# Minibinder mutations against shikimate kinase

The target was shikimate kinase from Flavobacteriales.

Target sequence: MKIVLVGYMGSGKTTVGKELSKYLGFRFLDLDAYIEEKTGMKIAAIFKEKGELFFRKLEHQYLSEVLEKNSEIILSTGGGTPCYSGNMEVISRLTENVFYLRVSIPELVKRLSKEKEHRPLIAHIEEADLPEFFGKHLFERSPFYSLAAHTIASDGAPQDIALKIKSLLR

Starting binder sequence: HLTEKEVRHKFFVEFMELYIDYEDNPDFKKFQPSIQKLYYSGASIRKLYRVFKKFRKSVDAKYGKKR

In silico complex, binder last:
């Protein structure tokens, strides 16, 4: 059984994925961390030195590799992973257990404003403008996330969300 | 009379809260491709907001008001 978590930054994919791993005994893997391990480079360095197109090719290749070579896994994807390279089509062909972790805009602001200065994407954005920024970015990405077989509200405790996912597995 | 800033807020924040709530709704699945096409073809935010209001009225009439 392969389980794939998709969603925006701050949606809790890693936290929920680790809780789900505890309940199922499946390996948990973060795709971005896997890419960094295999290349020996940080994601930011790959973008800067090799460019975005190069990164998206690596992402597609490693996404396919991880899902094909692991019969039992919980995979957390990057926020952009579903939006590029036909990756949602690849994921959906390999498993029905695809979960979009959806978080409200007020909760995203709450979660991400605490670390705003350490996040290059949002470090320069006024806190009052964060809701509009997240809303616009989610609007653009929603068509990809909504291709997931299941949509789960992820505003609550990770343990409860992991149990909800467990109840929906096929 | 809404300013451009107020229109962006209503569309990207208030609409997106409803948008998120309705992402798995069958009527939303039919609506989403049309509003995305308008957005990428360069439609004004005011037009996107008017299109959303029409969709929201349709959904509210069918399923009851969400907010």
């Amino acid at each position: 059984m392969k389980i794939v978590l998709v969603g925006y930054m701050g949606s809790g994919k890693t936290t929920v994925g680790k809780e789900l791993s505890k309940y199922l005994g499946f390996r948990f893997l973060d795709l971005d961390a896997y890419i960094e391990e295999k290349t020996g480079m940080k994601i930011a360095a790959i973008f800067k030195e090799k460019g975005e197109l190069f990164f998206r090719k690596l992402e597609h290749q490693y996404l396919s590799e991880v899902l094909e070579k692991n019969s039992e896994i919980i995979l957390s994807t990057g926020g952009g992973t579903p939006c590029y390279s036909g990756n949602m089509e690849v994921i959906s062909r390999l498993t029905e257990n695809v979960f979009y972790l959806r978080v409200s805009i007020p909760e995203l602001v709450k979660r991400l404003s605490k670390e705003k200065e350490h996040r290059p994407l949002i470090a320069h954005i006024e806190e009052a403008d964060l809701p509009e920024f997240f809303g616009k970015h989610l609007f653009e990405r929603s068509p990809f996330y909504s291709l997931a077989a299941h949509t789960i509200a992820s505003d609550g405790a990770p343990q409860d969300i992991a149990l909800k996912i467990k109840s929906l597995l096929r | 009379h809404l300013t451009e800033k107020e229109v962006r807020h209503k569309f990207f924040v208030e609409f997106m809260e409803l948008y998120i709530d309705y992402e798995d709704n069958p009527d939303f699945k039919k609506f989403q491709p049309s509003i995305q096409k308008l957005y990428y073809s360069g439609a004004s935010i005011r037009k996107l907001y008017r299109v959303f209001k029409k969709f929201r009225k349709s959904v509210d009439a069918k399923y009851g008001k969400k907010r």

All structures and binding effects here were predicted from modelled interfaces, not measured.

## Y39R

Introducing Y39R into the binder raised its predicted affinity greatly. In helix 2, Tyr39 had rested against target Phe139 and Glu140, hydrogen-bonding to the latter. Arg39 kept only Phe139 and sat near the like charge of target Lys136, so the local chemistry did not explain the gain.

The benefit may have arisen elsewhere: binder Tyr19 picked up target Tyr100 and a hydrogen bond to Ser146, and binder Ile20 reached target Ser104. Against that, binder Phe12 and Met16 lost target Glu132 and Phe139, respectively. This candidate became the running best.

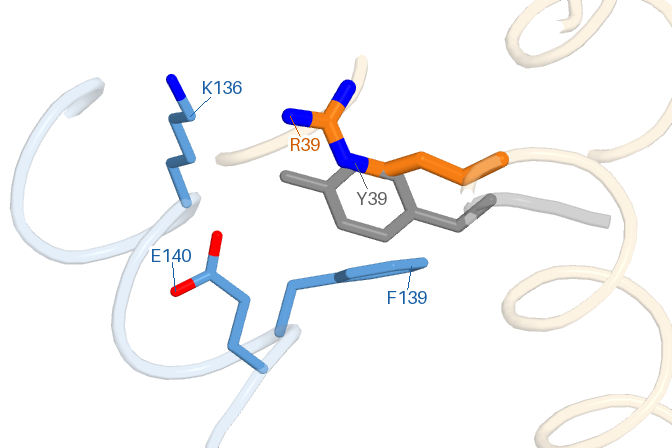
Y39R beside target Lys136, Phe139 and Glu140, with the old side chain gray, the new one orange and target residues blue. Dashes in these pictures mark polar contacts in a single prediction; the text counts only contacts that most of the models share.

## H9D

H9D was predicted to be strongly destabilizing for binding. His9, in binder helix 1, had only grazed target Ala128, Pro131 and Glu132, and the mutant could not be placed reliably. Repulsion between the new carboxylate and Glu132 was one possible cause.

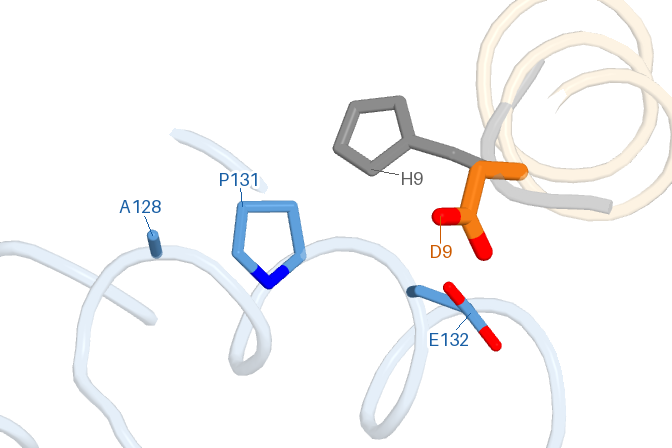
H9D laid onto the earlier pose, near target Ala128, Pro131 and Glu132.

## F11L+E23D+I35T

With F11L+E23D+I35T, recognition of the target was expected to deteriorate sharply. Binder Phe11 and Ile35 had both touched target Phe139, while Glu23, in the binder's loop, lay against target Thr151 and formed a salt bridge with Arg102. No dependable pose emerged. Thinner hydrophobic cover and a shorter acid could each have contributed.

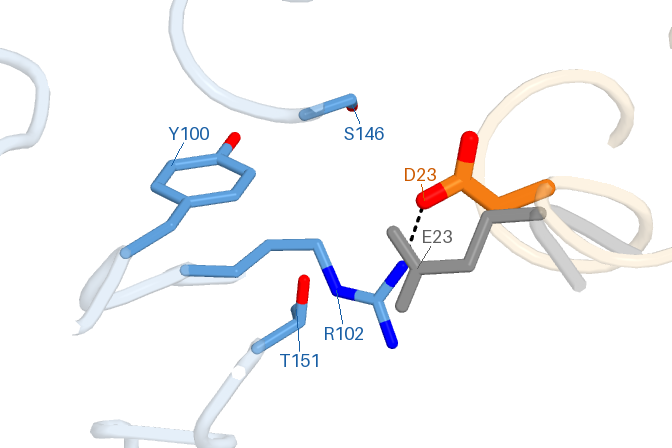
E23D with target Tyr100, Arg102, Ser146 and Thr151.

## Q36M

In the modelled complex, Q36M was a strongly affinity-reducing change. Gln36, in binder helix 2, had touched target Phe139 and hydrogen-bonded to its backbone. Methionine lay against target Phe139 and Pro143 but lacked the amide for that bond, and nonpolar contact apparently could not compensate.

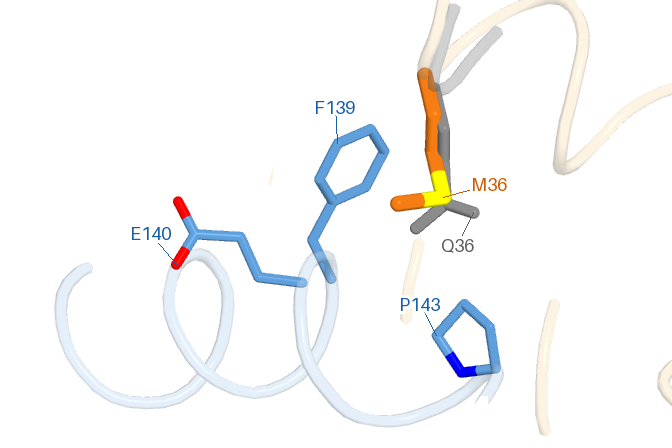
Q36M with target Phe139, Glu140 and Pro143.

## F15W

Predicted affinity for F15W showed no real departure from the running best. Either ring at this helix 1 position met target Phe139, although binder Met16 lost target Gly135 in the mutant. The larger aromatic seemed to fit without adding anything, and it was not kept.

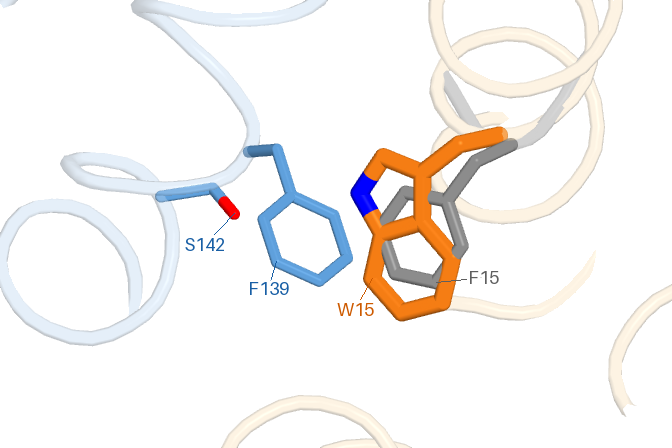
F15W with target Phe139 and Ser142.

## F12N+E23D+I35T

Introducing F12N+E23D+I35T lowered predicted affinity greatly. Phe12, in binder helix 1, had covered target Gly135, Lys136 and Phe139, a surface that a small polar asparagine might cover poorly. However, the binding mode was uncertain, and the other two mutations had already appeared in a poor candidate, so F12N could not be singled out.

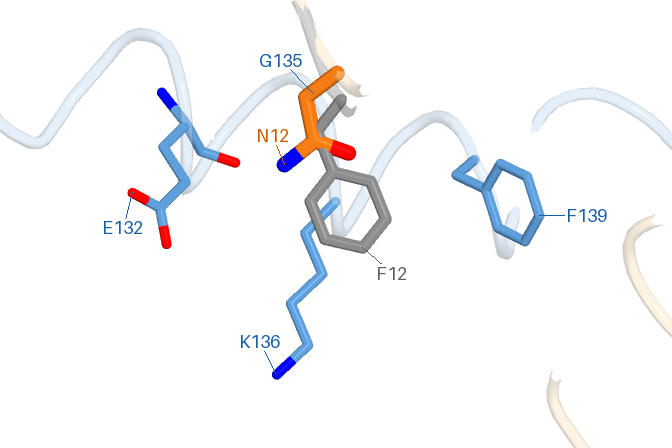
F12N laid onto the earlier pose, near target Glu132, Gly135, Lys136 and Phe139.

## F11I+Y19L+E23L

The computed verdict on F11I+Y19L+E23L was severe destabilization of binding. No trustworthy pose was found, but leucines could supply neither binder Tyr19's hydrogen bond to target Ser146 nor binder Glu23's salt bridge to target Arg102. F11I also removed a ring beside target Phe139. Any of these might have mattered.

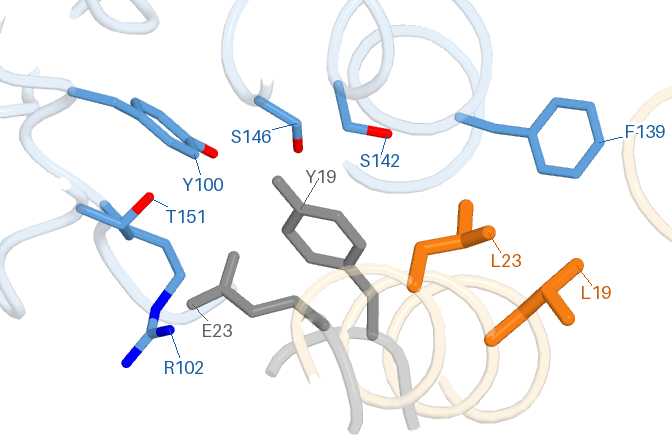
E23L and Y19L laid onto the earlier pose, near target Tyr100, Arg102, Ser142 and Ser146.

## I20L+E23D+Y40W

With I20L+E23D+Y40W, modelled recognition became far worse. Binder Ile20 had touched target Arg102 and Ser104; Leu20 lost Ser104 but hydrogen-bonded to the Arg102 backbone, and binder Asp23 retained the salt bridge while giving up packing against target Arg102 and Thr151. Binder Tyr40 had skimmed target Glu140, whereas Trp40 found no consistent partner. Looser packing was a plausible cause, though no mutation was isolated.

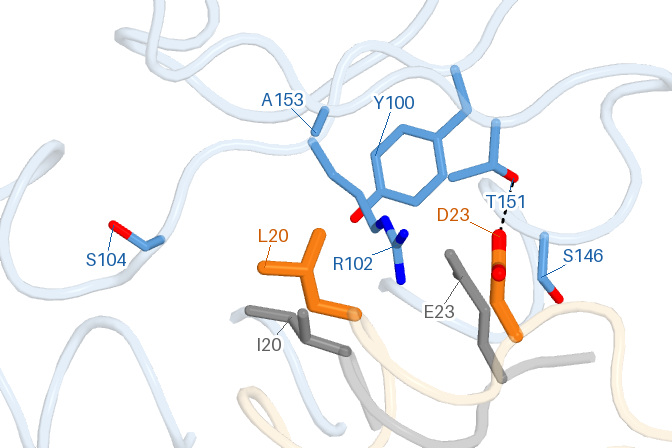
E23D and I20L near target Arg102, Ser104 and Thr151.

## F11M+F15Y+M16I

For the complex, F11M+F15Y+M16I was predicted to be a heavily affinity-reducing change. Both binder phenylalanines had contacted target Phe139, and binder Met16 had reached target Ile105, Gly135 and Leu138. A shorter, branched isoleucine might have fitted that patch badly, but without a credible pose the three effects remained unresolved.

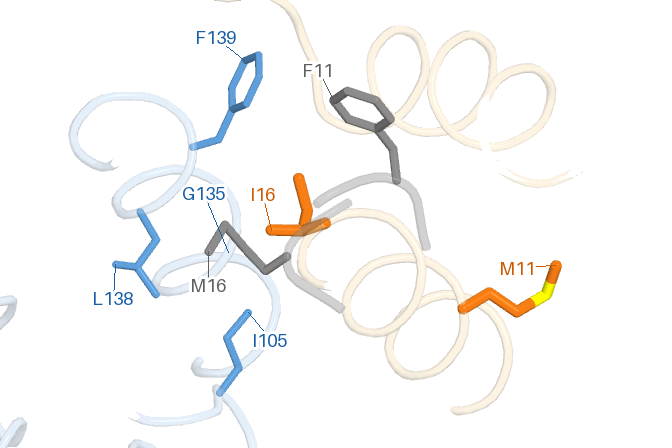
M16I and F11M with target Ile105, Gly135, Leu138 and Phe139.

## H9R

Computed affinity for H9R fell steeply from the running best. Where binder His9 had made only glancing contact, arginine lay along target Glu132 and hydrogen-bonded to the Ala128 backbone. These contacts did not explain the loss, and both charges had now fared badly here.

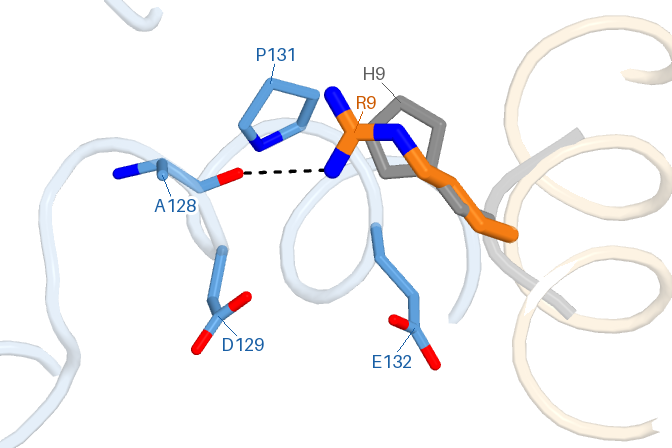
H9R with target Ala128, Asp129, Pro131 and Glu132.

## K5Y

Introducing K5Y cut predicted affinity sharply. Lys5, early in binder helix 1, had formed a salt bridge with target Asp129. Neutral tyrosine could not replace that pairing and the candidate had no well-defined pose, suggesting that the charge helped anchor this end of the helix.

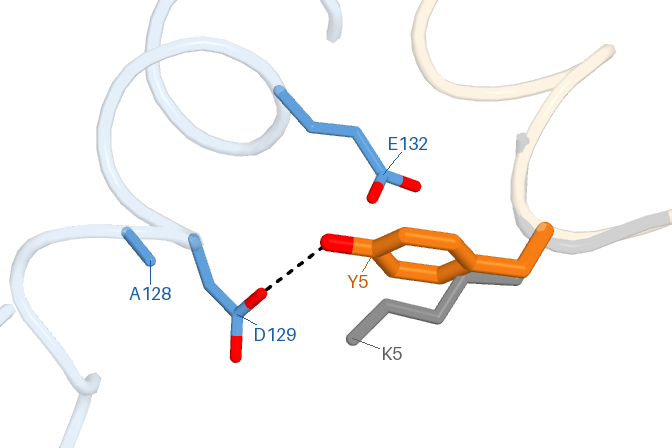
K5Y with target Ala128, Asp129 and Glu132.

## F12D+E23Y+Q32W

F12D+E23Y+Q32W came out as strongly destabilizing for predicted binding. It removed binder Phe12's ring from beside target Gly135, the acid paired with target Arg102, and the helix 2 amide bonded to target Ser142. The mutant's placement was unreliable, leaving the responsible loss unclear.

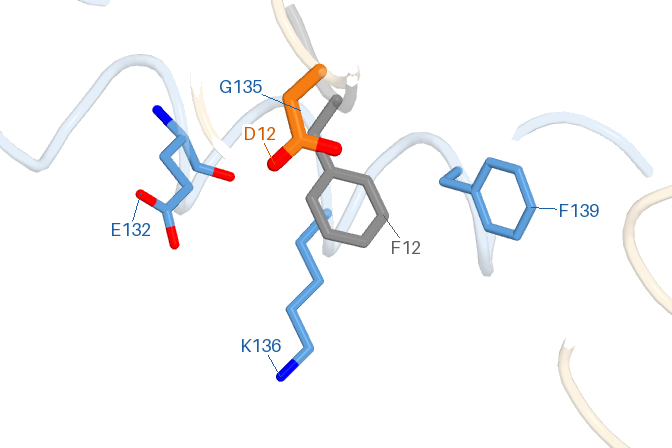
F12D laid onto the earlier pose, near target Glu132, Gly135, Lys136 and Phe139.

## F15R

With F15R, recognition was expected to deteriorate. Arginine preserved the contact with target Phe139 and added a hydrogen bond to target Ser142, but binder Gln32 lost its own bond to that serine, and binder Met16 lost target Gly135. Since tryptophan had been tolerated, the position seemed to prefer a ring to a flexible charged chain.

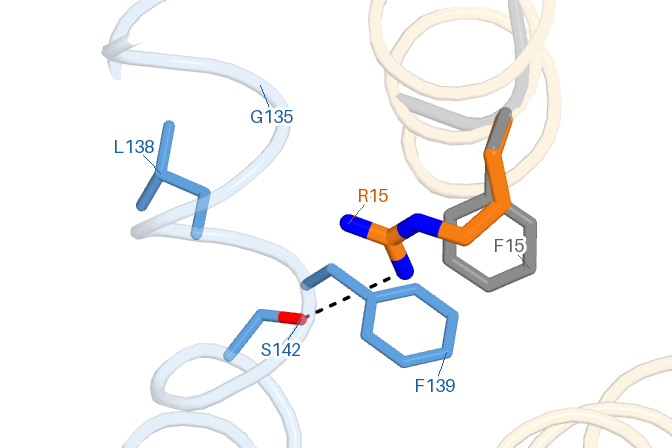
F15R with target Gly135, Leu138, Phe139 and Ser142.

## Q32L

In the modelled complex, Q32L reduced affinity by a wide margin. Binder Gln32's hydrogen bond to target Ser142 gave way to leucine packing against target Pro143. Binder Tyr19 left target Tyr100 and gained Pro143 and a bond to the Ser142 backbone, while binder Ile20 lost target Ser104. Contacts gained with Y39R were thus undone, which may have mattered as much as the missing amide.

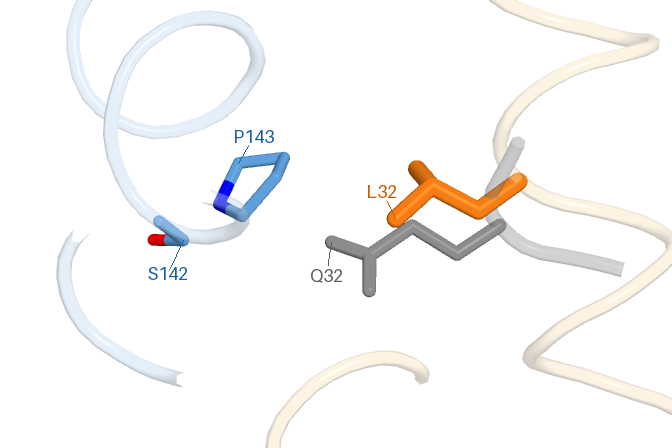
Q32L with target Ser142 and Pro143.

## F12L

Predicted affinity for F12L dropped far below the running best. Leucine preserved hydrophobicity, yet no convincing pose remained. In this background, the binder apparently relied on Phe12's broad ring lying across target Gly135, Lys136 and Phe139.

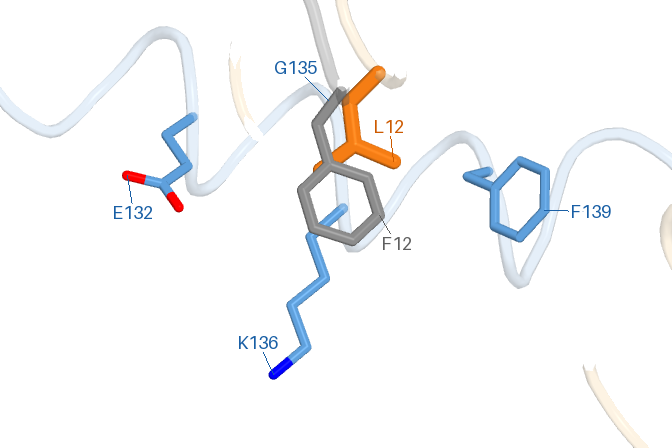
F12L with target Glu132, Gly135, Lys136 and Phe139.

## F15Y+M16Y+R39Y

Introducing F15Y+M16Y+R39Y raised predicted affinity. Binder Tyr15 stayed against target Phe139. Binder Tyr16 kept methionine's contacts with target Ile105 and Leu138, exchanged Gly135 for Ser104, and hydrogen-bonded to the backbone of target Val103. Tyrosine plausibly suited this spot by offering a ring to the aliphatic side chains and a hydroxyl to the adjacent loop.

The restored binder Tyr39 regained its packing and hydrogen bond with target Glu140 and removed the positive charge near target Lys136. Binder Lys5 added a salt bridge to target Glu132 and binder Glu23 a hydrogen bond to target Ser146, while binder Gln32 lost its bond to target Ser142. No mutation could be credited alone, and all three went forward in the new running best.

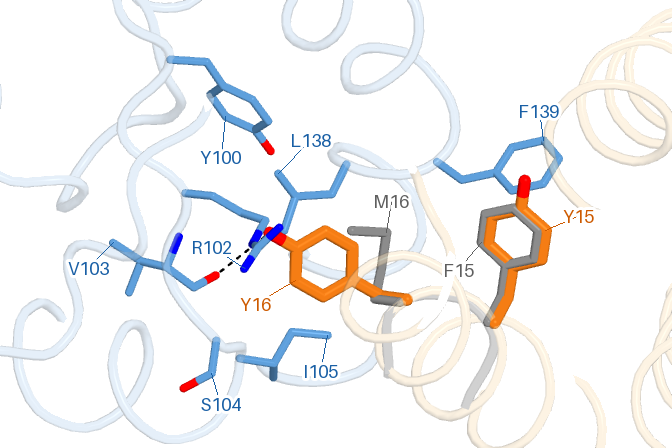
M16Y and F15Y near target Val103, Ser104, Ile105, Leu138 and Phe139.

## F12S

F12S was computed to be roughly neutral for binding. Serine kept target Gly135 and gained Glu132 while losing Lys136 and Phe139. This was surprising after F12L; perhaps the revised interface depended less on binder Phe12, although the contacts did not settle that. The mutation was not retained.

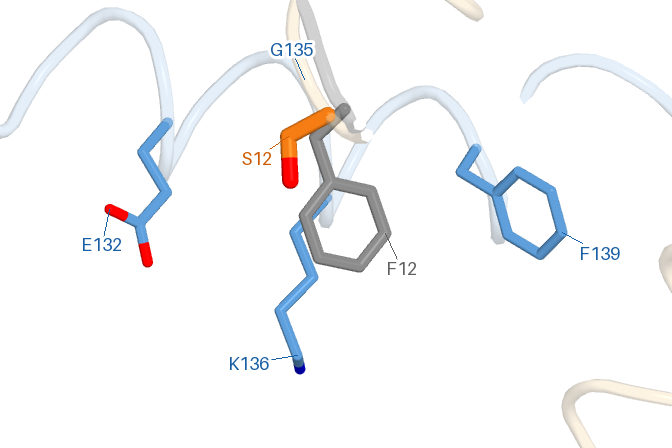
F12S with target Glu132, Gly135, Lys136 and Phe139.

## R8K+F12Q+V13I

With R8K+F12Q+V13I, predicted recognition deteriorated greatly. Binder Arg8 had formed a salt bridge with target Glu132, which Lys8 scarcely reached, and binder Lys5 lost its bridges to target Asp129 and Glu132. Binder Gln12 lost target Phe139, while Ile13, like valine, touched target Pro131. Given the tolerance of F12S, the broken charge pairs were a likely but unproven cause.

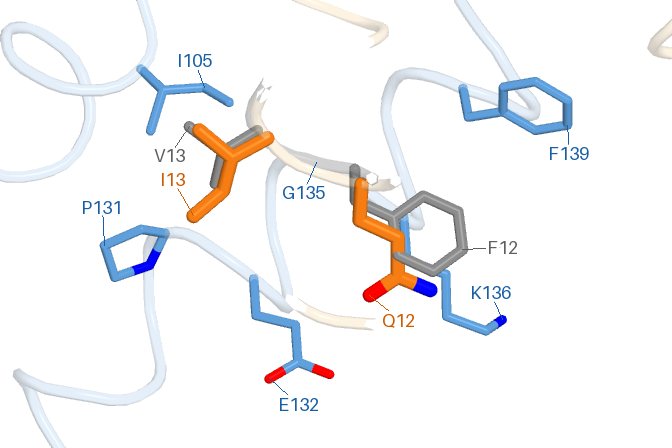
F12Q and V13I near target Pro131, Gly135, Lys136 and Phe139.

## I35V

For the modelled complex, I35V was an essentially affinity-neutral change. Valine in binder helix 2 still reached target Phe139, suggesting that isoleucine's extra carbon was dispensable. The running best stayed unchanged.

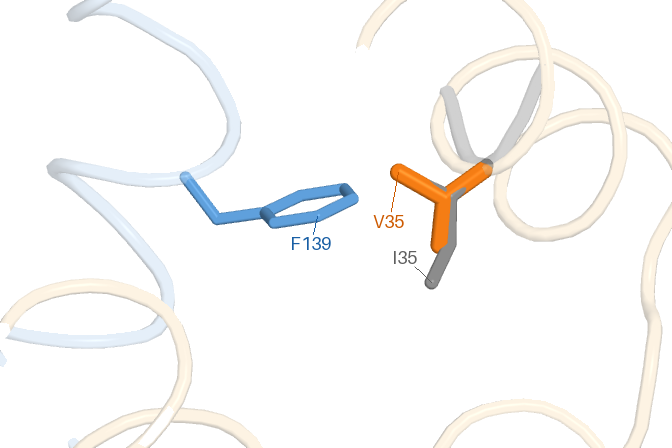
I35V with target Phe139.

## The final design and what the predictions favored

The best design overall was the F15Y+M16Y+R39Y candidate: HLTEKEVRHKFFVEYYELYIDYEDNPDFKKFQPSIQKLYYSGASIRKLYRVFKKFRKSVDAKYGKKR

Because position 39 had reverted, it differed from the start only by F15Y+M16Y. Its predicted binding was far better than the start's, and its interface was modelled with confidence.

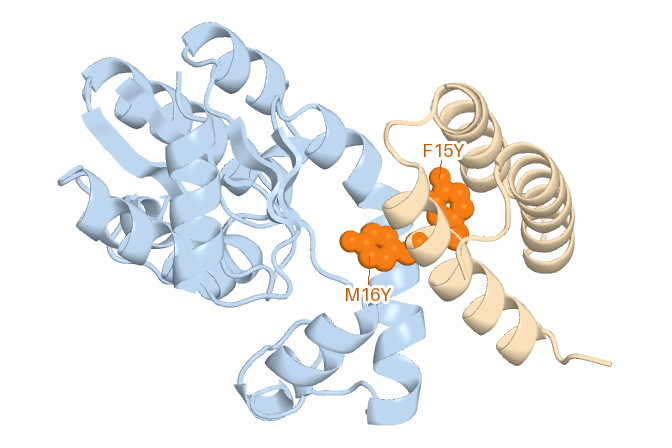
The final complex, with the target pale blue, the binder pale orange and side chains differing from the start as orange spheres.

The predictions favored a largely aromatic shell around target Phe139, built from binder Phe11, Phe12, Tyr15, Ile35 and Tyr39. Position 15 accepted different rings and position 35 accepted valine. Arginine had beaten tyrosine at 39 in the starting background, so that preference remained open. Next to this shell, the best design set binder Tyr16 against target Val103 through Ile105, with binder Tyr19 and Ile20 covering target Tyr100 and Arg102.

The favored polar partners were binder Lys5 and Arg8 for target Asp129 and Glu132, binder Glu23 for target Arg102, and binder Gln36 for the Phe139 backbone. In the binder, the predictions argued against charges at 9, arginine at 15, tyrosine at 5, and hydrophobic replacements for Gln32 or Gln36. Phe12 was safest left alone: serine was tolerated in the final background, but every other candidate that changed it fared far worse.